The surface this antibody Fv covers is a patch of strands and loops on a putative aspartyl protease from Bacteroidota, where acidic and amide side chains lie beside a few hydrophobic ones.

Target sequence: MKITLVPIQTLNIENDGFHLMTKGLINGIEASFLIDTGASRTVFDQTVIRKFINDQEFEENEKLSTGLGTNSMPSQVAHIDYITLGELTITDYTAIVIDLTHVHQSYQQLNLPDINCVLGGDILKKYKAVINYKTKSMKLYY

Starting design: VH: QVQLVQSGAEVKKPGASVKVSCKASGYSFDYYYMHWVRQAPGQGLEWMGYIVPKPGVIKYNEKFKGKATMTSDTSASTAYMELSSLRSDDTAVYYCARADLGRPYVLLYWGQGTTVTVSS VL: DIVMTQSPSTLSASVGDRVTITCKASQSVSKYLAWYQQKPGKAPKLLISDASSLQSGVPSRFSGSGSGTEFTLTISSLQPDDFATYFCQQYRSRPTTFGQGTKLEIK

The two are predicted to dock like this:
């Protein structure tokens, strides 16, 4: 089992709140990831993802109705060749694309760095993420 | 300056194999898309596939699966393409090309080409 | 696979002429189309991406237009350096595919 340490930055938001951000690569381009342990899935904004896949096939998945429940929210999927977080490389990743306009607008109003991806539980749990506020790092196991 | 320098011309017999190299300089080799494109004599361009060296992501045009094998050596900043079981219709110029930043299929930097001639 | 068909296959023209080369896709490729110039014995050179975006260092006499299934490359006033073969490339769908080429010859 290999280990990688990824630096994290704490972004102060209004009223004593904070968000955690880290950097990596998406398809060879530097990207900023919002670390969100409350999100079950890693997601991209439909406009921002074009920075990384601007000319790829971009299929709409208009229906995500499953046999397990009613989830009619429109979503898109996109193919990402790879994501790099420290020494960890995730290849052939199927990205879920949704409208995150509100997140981007909030960050701009607070003069915070743009984010490219919300890093969620599918990646954080799979790679057994350990967030260390003292060392300002996230450990990933792979 | 981004540069892609390919290995020299090869003359091979049918049934042999050949390995073409593409040495990169002037950019960070490990994480950029390196494509291979062929051009038969007097003909157009045909996309063969790409490799992203360090991640090890490889995609082939289905037409060349089993014919072409793409590899790389990150310590030497060199991409390779091996062609197996050569036939006379594999005679072509083979190019490596690096994609533009953020546009994986827009081929901005090209090697000088490697002529592979297959004759009995 | 998306088939890219260029016309004409060969075009004869004189210095100073306005020339137009057409590229037609077998299905919509939106704006995801590039144009390349290739001279004998040389690698292709990127001229235009995203149908109309001129690559840095390419003379302004080159322009591209179109979307969907029909695209044109225009050279507004042909120069001696422009006699070459031109290829279009769609990159909407994998595999990325090229047109068969248009050879631009001196008249």
């Amino acid at each position: 089992m290999k280990i990688t340490l990824v630096p994290i930055q704490t972004l102060n938001i209004e009223n004593d709140g904070f968000h955690l951000m880290t950097k990596g690569l998406i398809n060879g381009i530097e990207a900023s990831f919002l670390i969100d342990t409350g999100a079950s899935r890693t997601v991209f904004d439909q406009t921002v993802i074009r920075k990384f896949i601007n000319d790829q096939e971009f299929e709409e998945n208009e229906k995500l109705s499953t046999g397990l429940g009613t989830n009619s929210m429109p979503s898109q999927v996109a193919h990402i060749d790879y994501i790099t977080l420290g020494e960890l490389t995730i290849t052939d990743y199927t990205a879920i694309v949704i409208d995150l306009t509100h997140v981007h607008q909030s960050y701009q109003q607070l003069n915070l760095p743009d984010i490219n991806c919300v890093l969620g539980g599918d990646i954080l749990k799979k790679y057994k993420a350990v967030i260390n506020y003292k060392t300002k790092s996230m450990k990933l196991y792979y | 300056q981004v540069q892609l320098v390919q290995s020299g011309a090869e003359v091979k017999k049918p049934g042999a194999s050949v390995k073409v190299s593409c040495k990169a300089s002037g950019y960070s080799f490990d994480y950029y898309y390196m494509h291979w494109v062929r051009q038969a004599p007097g003909q157009g361009l045909e996309w063969m596939g790409y490799i992203v060296p360090k991640p090890g992501v490889i995609k082939y045009n289905e037409k060349f699966k089993g014919k072409a094998t793409m590899t790389s050596d990150t310590s030497a900043s060199t991409a390779y393409m091996e062609l197996s079981s050569l036939r006379s219709d594999d005679t072509a110029v083979y190019y490596c090309a690096r994609a533009d930043l953020g546009r994986p299929y827009v081929l901005l930097y090209w090697g000088q080409g490697t002529t592979v001639t297959v004759s009995s | 696979d998306i088939v890219m068909t260029q016309s004409p296959s060969t075009l004869s023209a004189s210095v100073g002429d306005r020339v137009t080369i057409t590229c037609k896709a077998s299905q919509s490729v939106s704006k995801y189309l590039a144009w390349y110039q290739q001279k004998p014995g040389k690698a292709p050179k990127l001229l235009i991406s995203d149908a109309s975006s001129l690559q840095s260092g390419v003379p302004s006499r080159f322009s591209g237009s179109g979307s969907g299934t029909e695209f044109t490359l225009t050279i507004s006033s042909l120069q001696p350096d422009d006699f070459a073969t031109y290829f279009c490339q769609q990159y909407r769908s994998r595999p990325t595919t090229f047109g068969q080429g248009t050879k631009l010859e001196i008249k």

Everything described here, structures and outcomes alike, comes from a model's predictions, and real binding may differ. Numbering is sequential along each chain. Binder residues carry VH or VL, and all others belong to the target.

Is VH K59->I predicted to bind better than the starting design, worse, or the same?

Result: Worse. This CDR-H2 position trades a positive charge for a branched hydrocarbon. Neither version can be placed reliably on the target, so contacts offer no explanation, and the lysine stays.

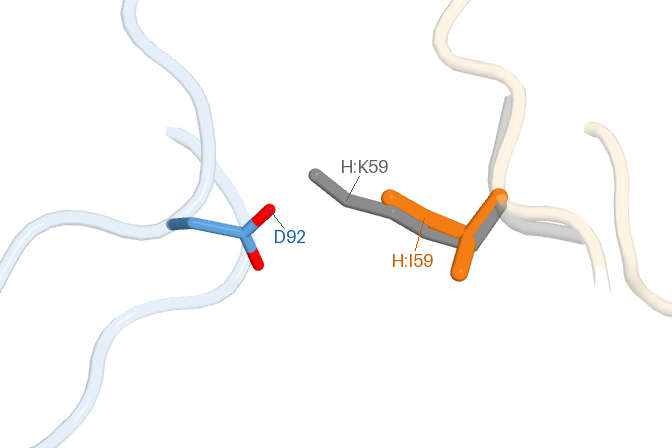
VH K59->I beside target D92, with the old side chain gray, the new one orange and the target residue blue. Here and below, any dashes link polar atoms that lie close in one sampled model; the text follows the consensus of the predictions, so the two can differ.

Does VH L101->K compromise predicted binding?

Result: It doesn't; it strengthens it, and this mutant becomes the working design. The complex now takes a definite arrangement, although the new CDR-H3 lysine holds no lasting contact with the target. Its benefit is presumably indirect.

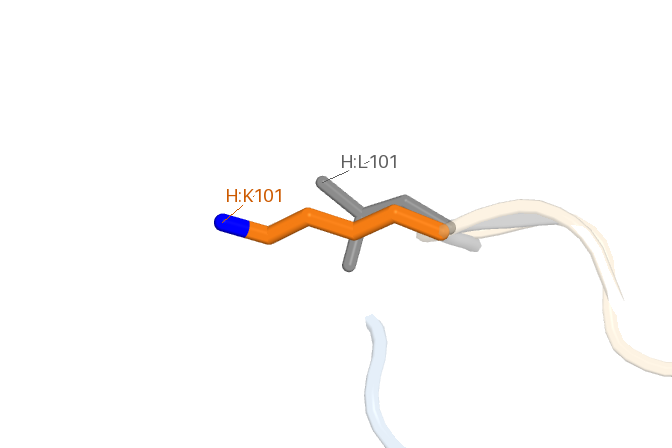
VH L101->K, with no target residue near enough to draw.

Is modelled binding enhanced by VH V52->F with VL R94->K?

Result: No, it is greatly diminished. VH V52 rests against target Y82, while VL R94 makes a backbone hydrogen bond with Q56 and a salt bridge with E57. The mutant has no dependable placement. Phenylalanine may crowd Y82, or lysine may lack arginine's reach.

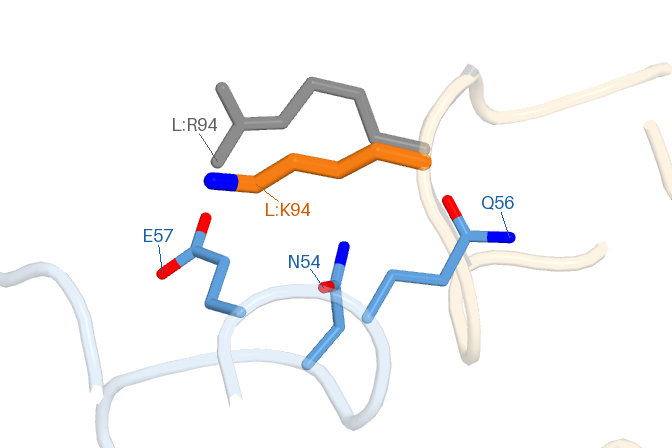
VL R94->K near target N54, Q56 and E57.

How does VH P55->Y with VL S93->G compare with the working design?

Result: Predicted binding is far worse. VH P55 lies against target Y82 and T89, and VL S93 against Q56, but the mutant's position is uncertain. Removing a proline and adding a glycine could each loosen a contacting loop.

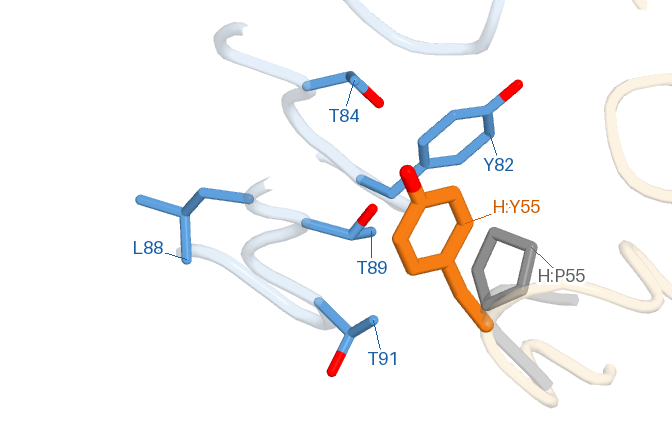
VH P55->Y near target Y82, T89 and T91.

Tell me, does VH Y33->F with VH G102->Y compromise binding?

Result: Yes, severely, in the prediction. VH Y33 hydrogen-bonds to target D81 and leans on D81 and Y82, while VH G102 only grazes I29 and K51. The mutant finds no clear seat. Losing the tyrosine hydroxyl is a plausible cause, though this pair cannot establish it.

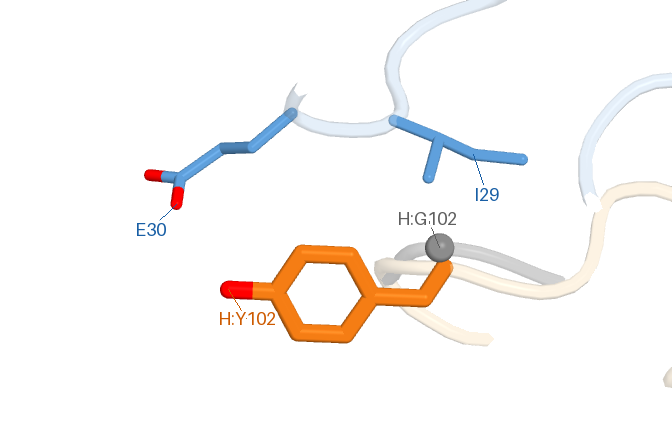
VH G102->Y near target I29 and E30.

Would you expect VH P55->F with VH R103->Q to enhance binding?

Result: Computed binding is sharply diminished, with no trustworthy arrangement. VH R103 has no regular partner beforehand, whereas VH P55 meets target Y82 and T89. Both mutants with an aromatic replacing this proline fare badly, hinting at limited room, but each carries another mutation.

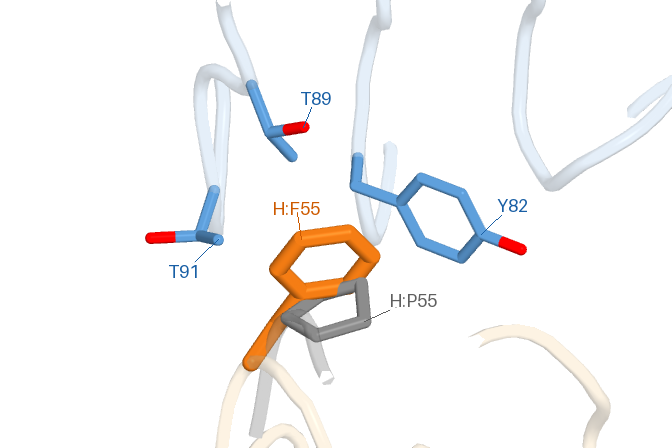
VH P55->F near target Y82, T89 and T91.

Is VH G102->Y with VL Y91->R better, worse, or the same?

Result: Better, by prediction, and both mutations join the working design. Where glycine scarcely reaches the target, VH Y102 lies on I29 and makes a backbone hydrogen bond with N54. VL Y91 only brushes N54, but arginine there forms a salt bridge with D55. Elsewhere, VH Y31 moves from Y82 to L25, VH V57 leaves D81, and VL R94 pairs with D81. Hydrophobic cover and charge matching may both help. Since VH Y102 is acceptable here, suspicion for its earlier setback falls more on VH Y33->F.

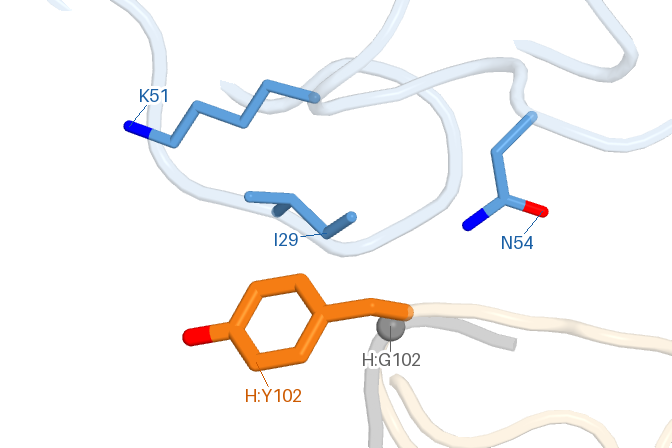
VH G102->Y near target I29, K51 and N54.

Does VH V57->R with VL R94->L compromise binding?

Result: Yes, modelled binding suffers greatly, and the binder's placement becomes unclear. VH V57 sits against target Y82 and T91, where a long charged chain may fit poorly. Leucine, meanwhile, cannot keep the salt bridge from VL R94 to D81.

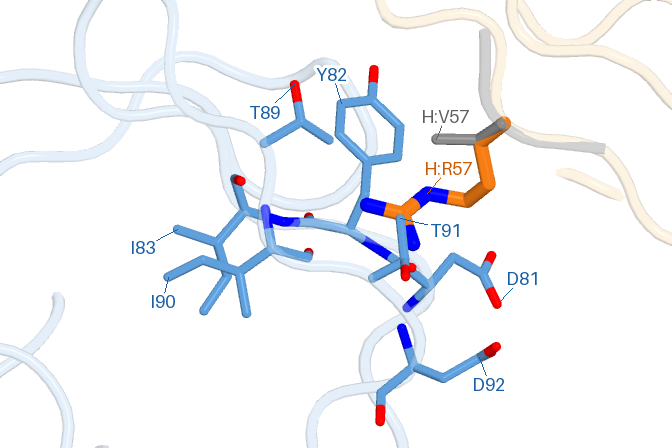
VH V57->R near target D81, Y82, T91 and D92.

Is binding enhanced by VH R103->K?

Result: No, it is predicted to be much diminished. Arginine rests on target N54; lysine keeps the charge but has no consistent contact, and VH Y31 regains Y82. These modest changes hardly explain so large a drop.

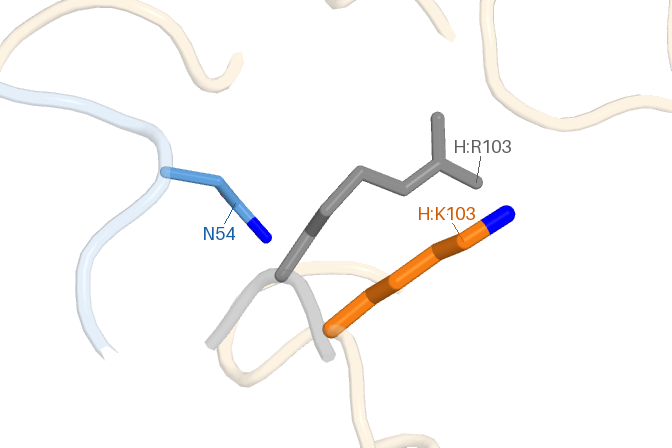
VH R103->K beside target N54.

Can you tell me whether VH V57->F with VL R94->H is better, worse, or the same?

Result: Far worse in the model, which cannot settle on a placement. Phenylalanine may be too bulky for valine's spot against target Y82 and T91. Histidine, short and mostly neutral, is probably a poor substitute for arginine opposite D81.

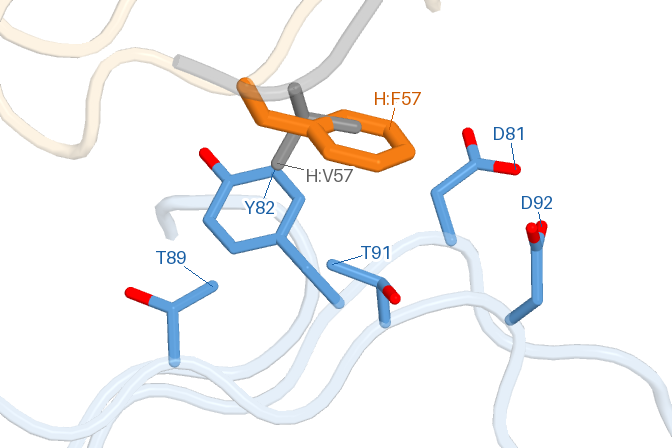
VH V57->F near target D81, Y82 and T91.

Does VH I58->K with VH A99->G compromise binding?

Result: It doesn't; predicted binding strengthens, and both mutations are carried forward. Neither position steadily touches the target before or after. Target D81, however, gains a hydrogen bond from VH Y105 and loses its salt bridge with VL R94. The loops may be settling differently, though we cannot say which mutation is responsible.

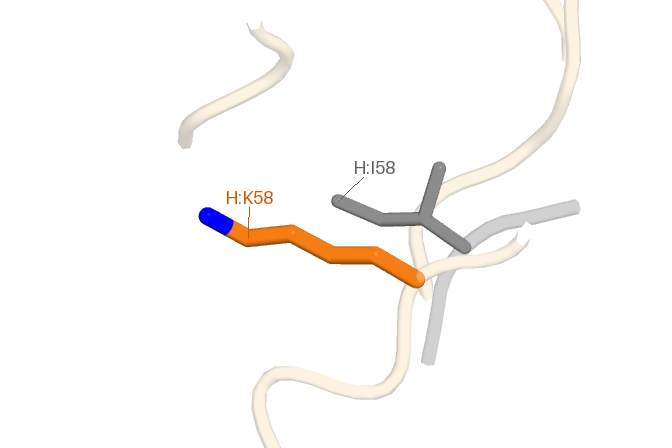
VH I58->K, with no target residue near enough to draw.

Is binding enhanced by VH Y31->M with VH K59->N?

Result: No, computed binding is diminished. Methionine gives up the tyrosine's contact with target L25, and asparagine only skims D92, where lysine makes a salt bridge. VL R94 also trades its salt bridge with D55 for a hydrogen bond to H79. New packing on D81 by VH Y50 and VH Y105 apparently does not compensate.

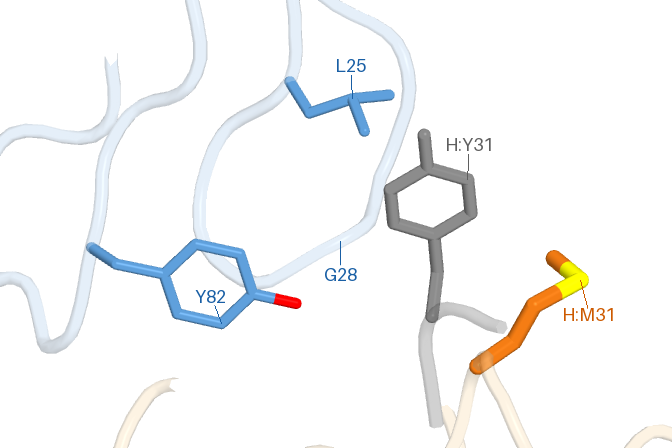
VH Y31->M near target L25, G28 and Y82.

Where does VH R103->S with VL R94->H stand against the working design?

Result: It is predicted to bind far worse. Serine loses the contact with target N54, and histidine merely grazes Q56 in place of the salt bridge with D55. The binder shifts, gaining hydrogen bonds from VH Y31 to Y82 and VH Y50 to D81, but losing those from VH Y105 to D81 and VL S30 to E57. The arginines may help hold it in register.

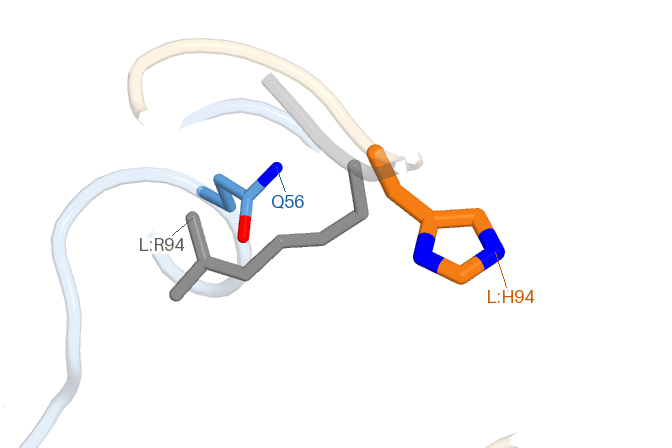
VL R94->H beside target Q56.

On the present working design, does VH R103->K compromise binding?

Result: No, predicted binding is about the same, and the arginine stays. Lysine keeps only a faint touch on target N54. The same mutation is costly before VH K58 and VH G99 arrive, so its effect seems to depend on its surroundings.

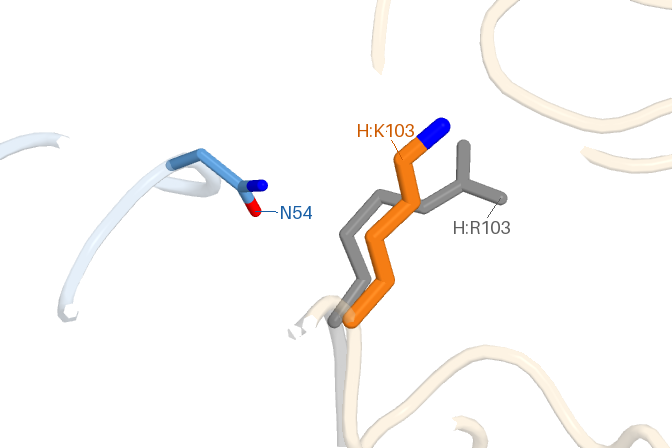
VH R103->K beside target N54.

Is binding enhanced by VH R103->K with VL R91->Y?

Result: No, it falls steeply in the model. VL R91 hydrogen-bonds to the backbone of target N54 and lies against D55, whereas tyrosine just brushes N54 and Q56. VH K103 has no stable partner, and VL R94 loses D55. Since the lysine alone is tolerated, VL R91->Y is the likely cause, at least in this combination.

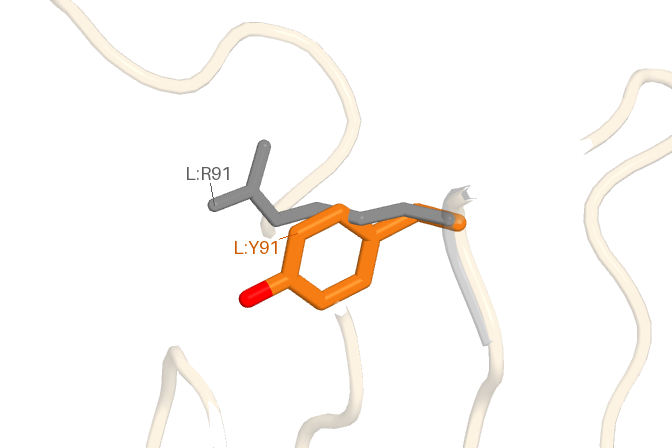
VL R91->Y, with no target residue near enough to draw.

The best design overall carries VH I58->K, VH A99->G, VH L101->K, VH G102->Y and VL Y91->R. It has a confidently modelled interface and is predicted to bind far better than the start.

Final design: VH: QVQLVQSGAEVKKPGASVKVSCKASGYSFDYYYMHWVRQAPGQGLEWMGYIVPKPGVKKYNEKFKGKATMTSDTSASTAYMELSSLRSDDTAVYYCARGDKYRPYVLLYWGQGTTVTVSS VL: DIVMTQSPSTLSASVGDRVTITCKASQSVSKYLAWYQQKPGKAPKLLISDASSLQSGVPSRFSGSGSGTEFTLTISSLQPDDFATYFCQQRRSRPTTFGQGTKLEIK

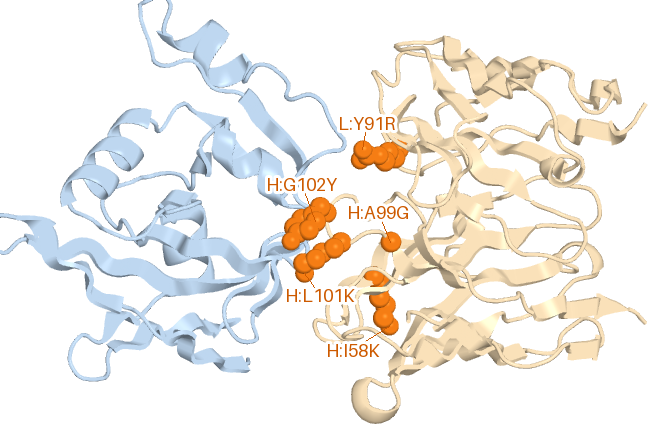
The final complex, with the target pale blue, the binder pale orange and the changed side chains as orange spheres.

So what does this target want? The predictions favor positive side chains facing its acidic loops: arginines at VL 91 and VL 94 for D55, and lysine at VH 59 for D92. VL Y32, VL S30 and VH R103 complete the cover of N54 through E57. They favor tyrosines at VH 33 and VH 105 to hydrogen-bond with D81, and at VH 31 and VH 102 to cover L25 and I29. Around Y82, they favor compact residues: VH V52, VH P55 and VH V57.

The evidence comes mostly from paired mutations, but it argues against adding bulk beside Y82, removing the VH Y33 hydroxyl, or stripping positive charge opposite the aspartates. The predictions also favor keeping VH K101 and the pairing of VH K58 with VH G99, which appear to help without steadily touching the target.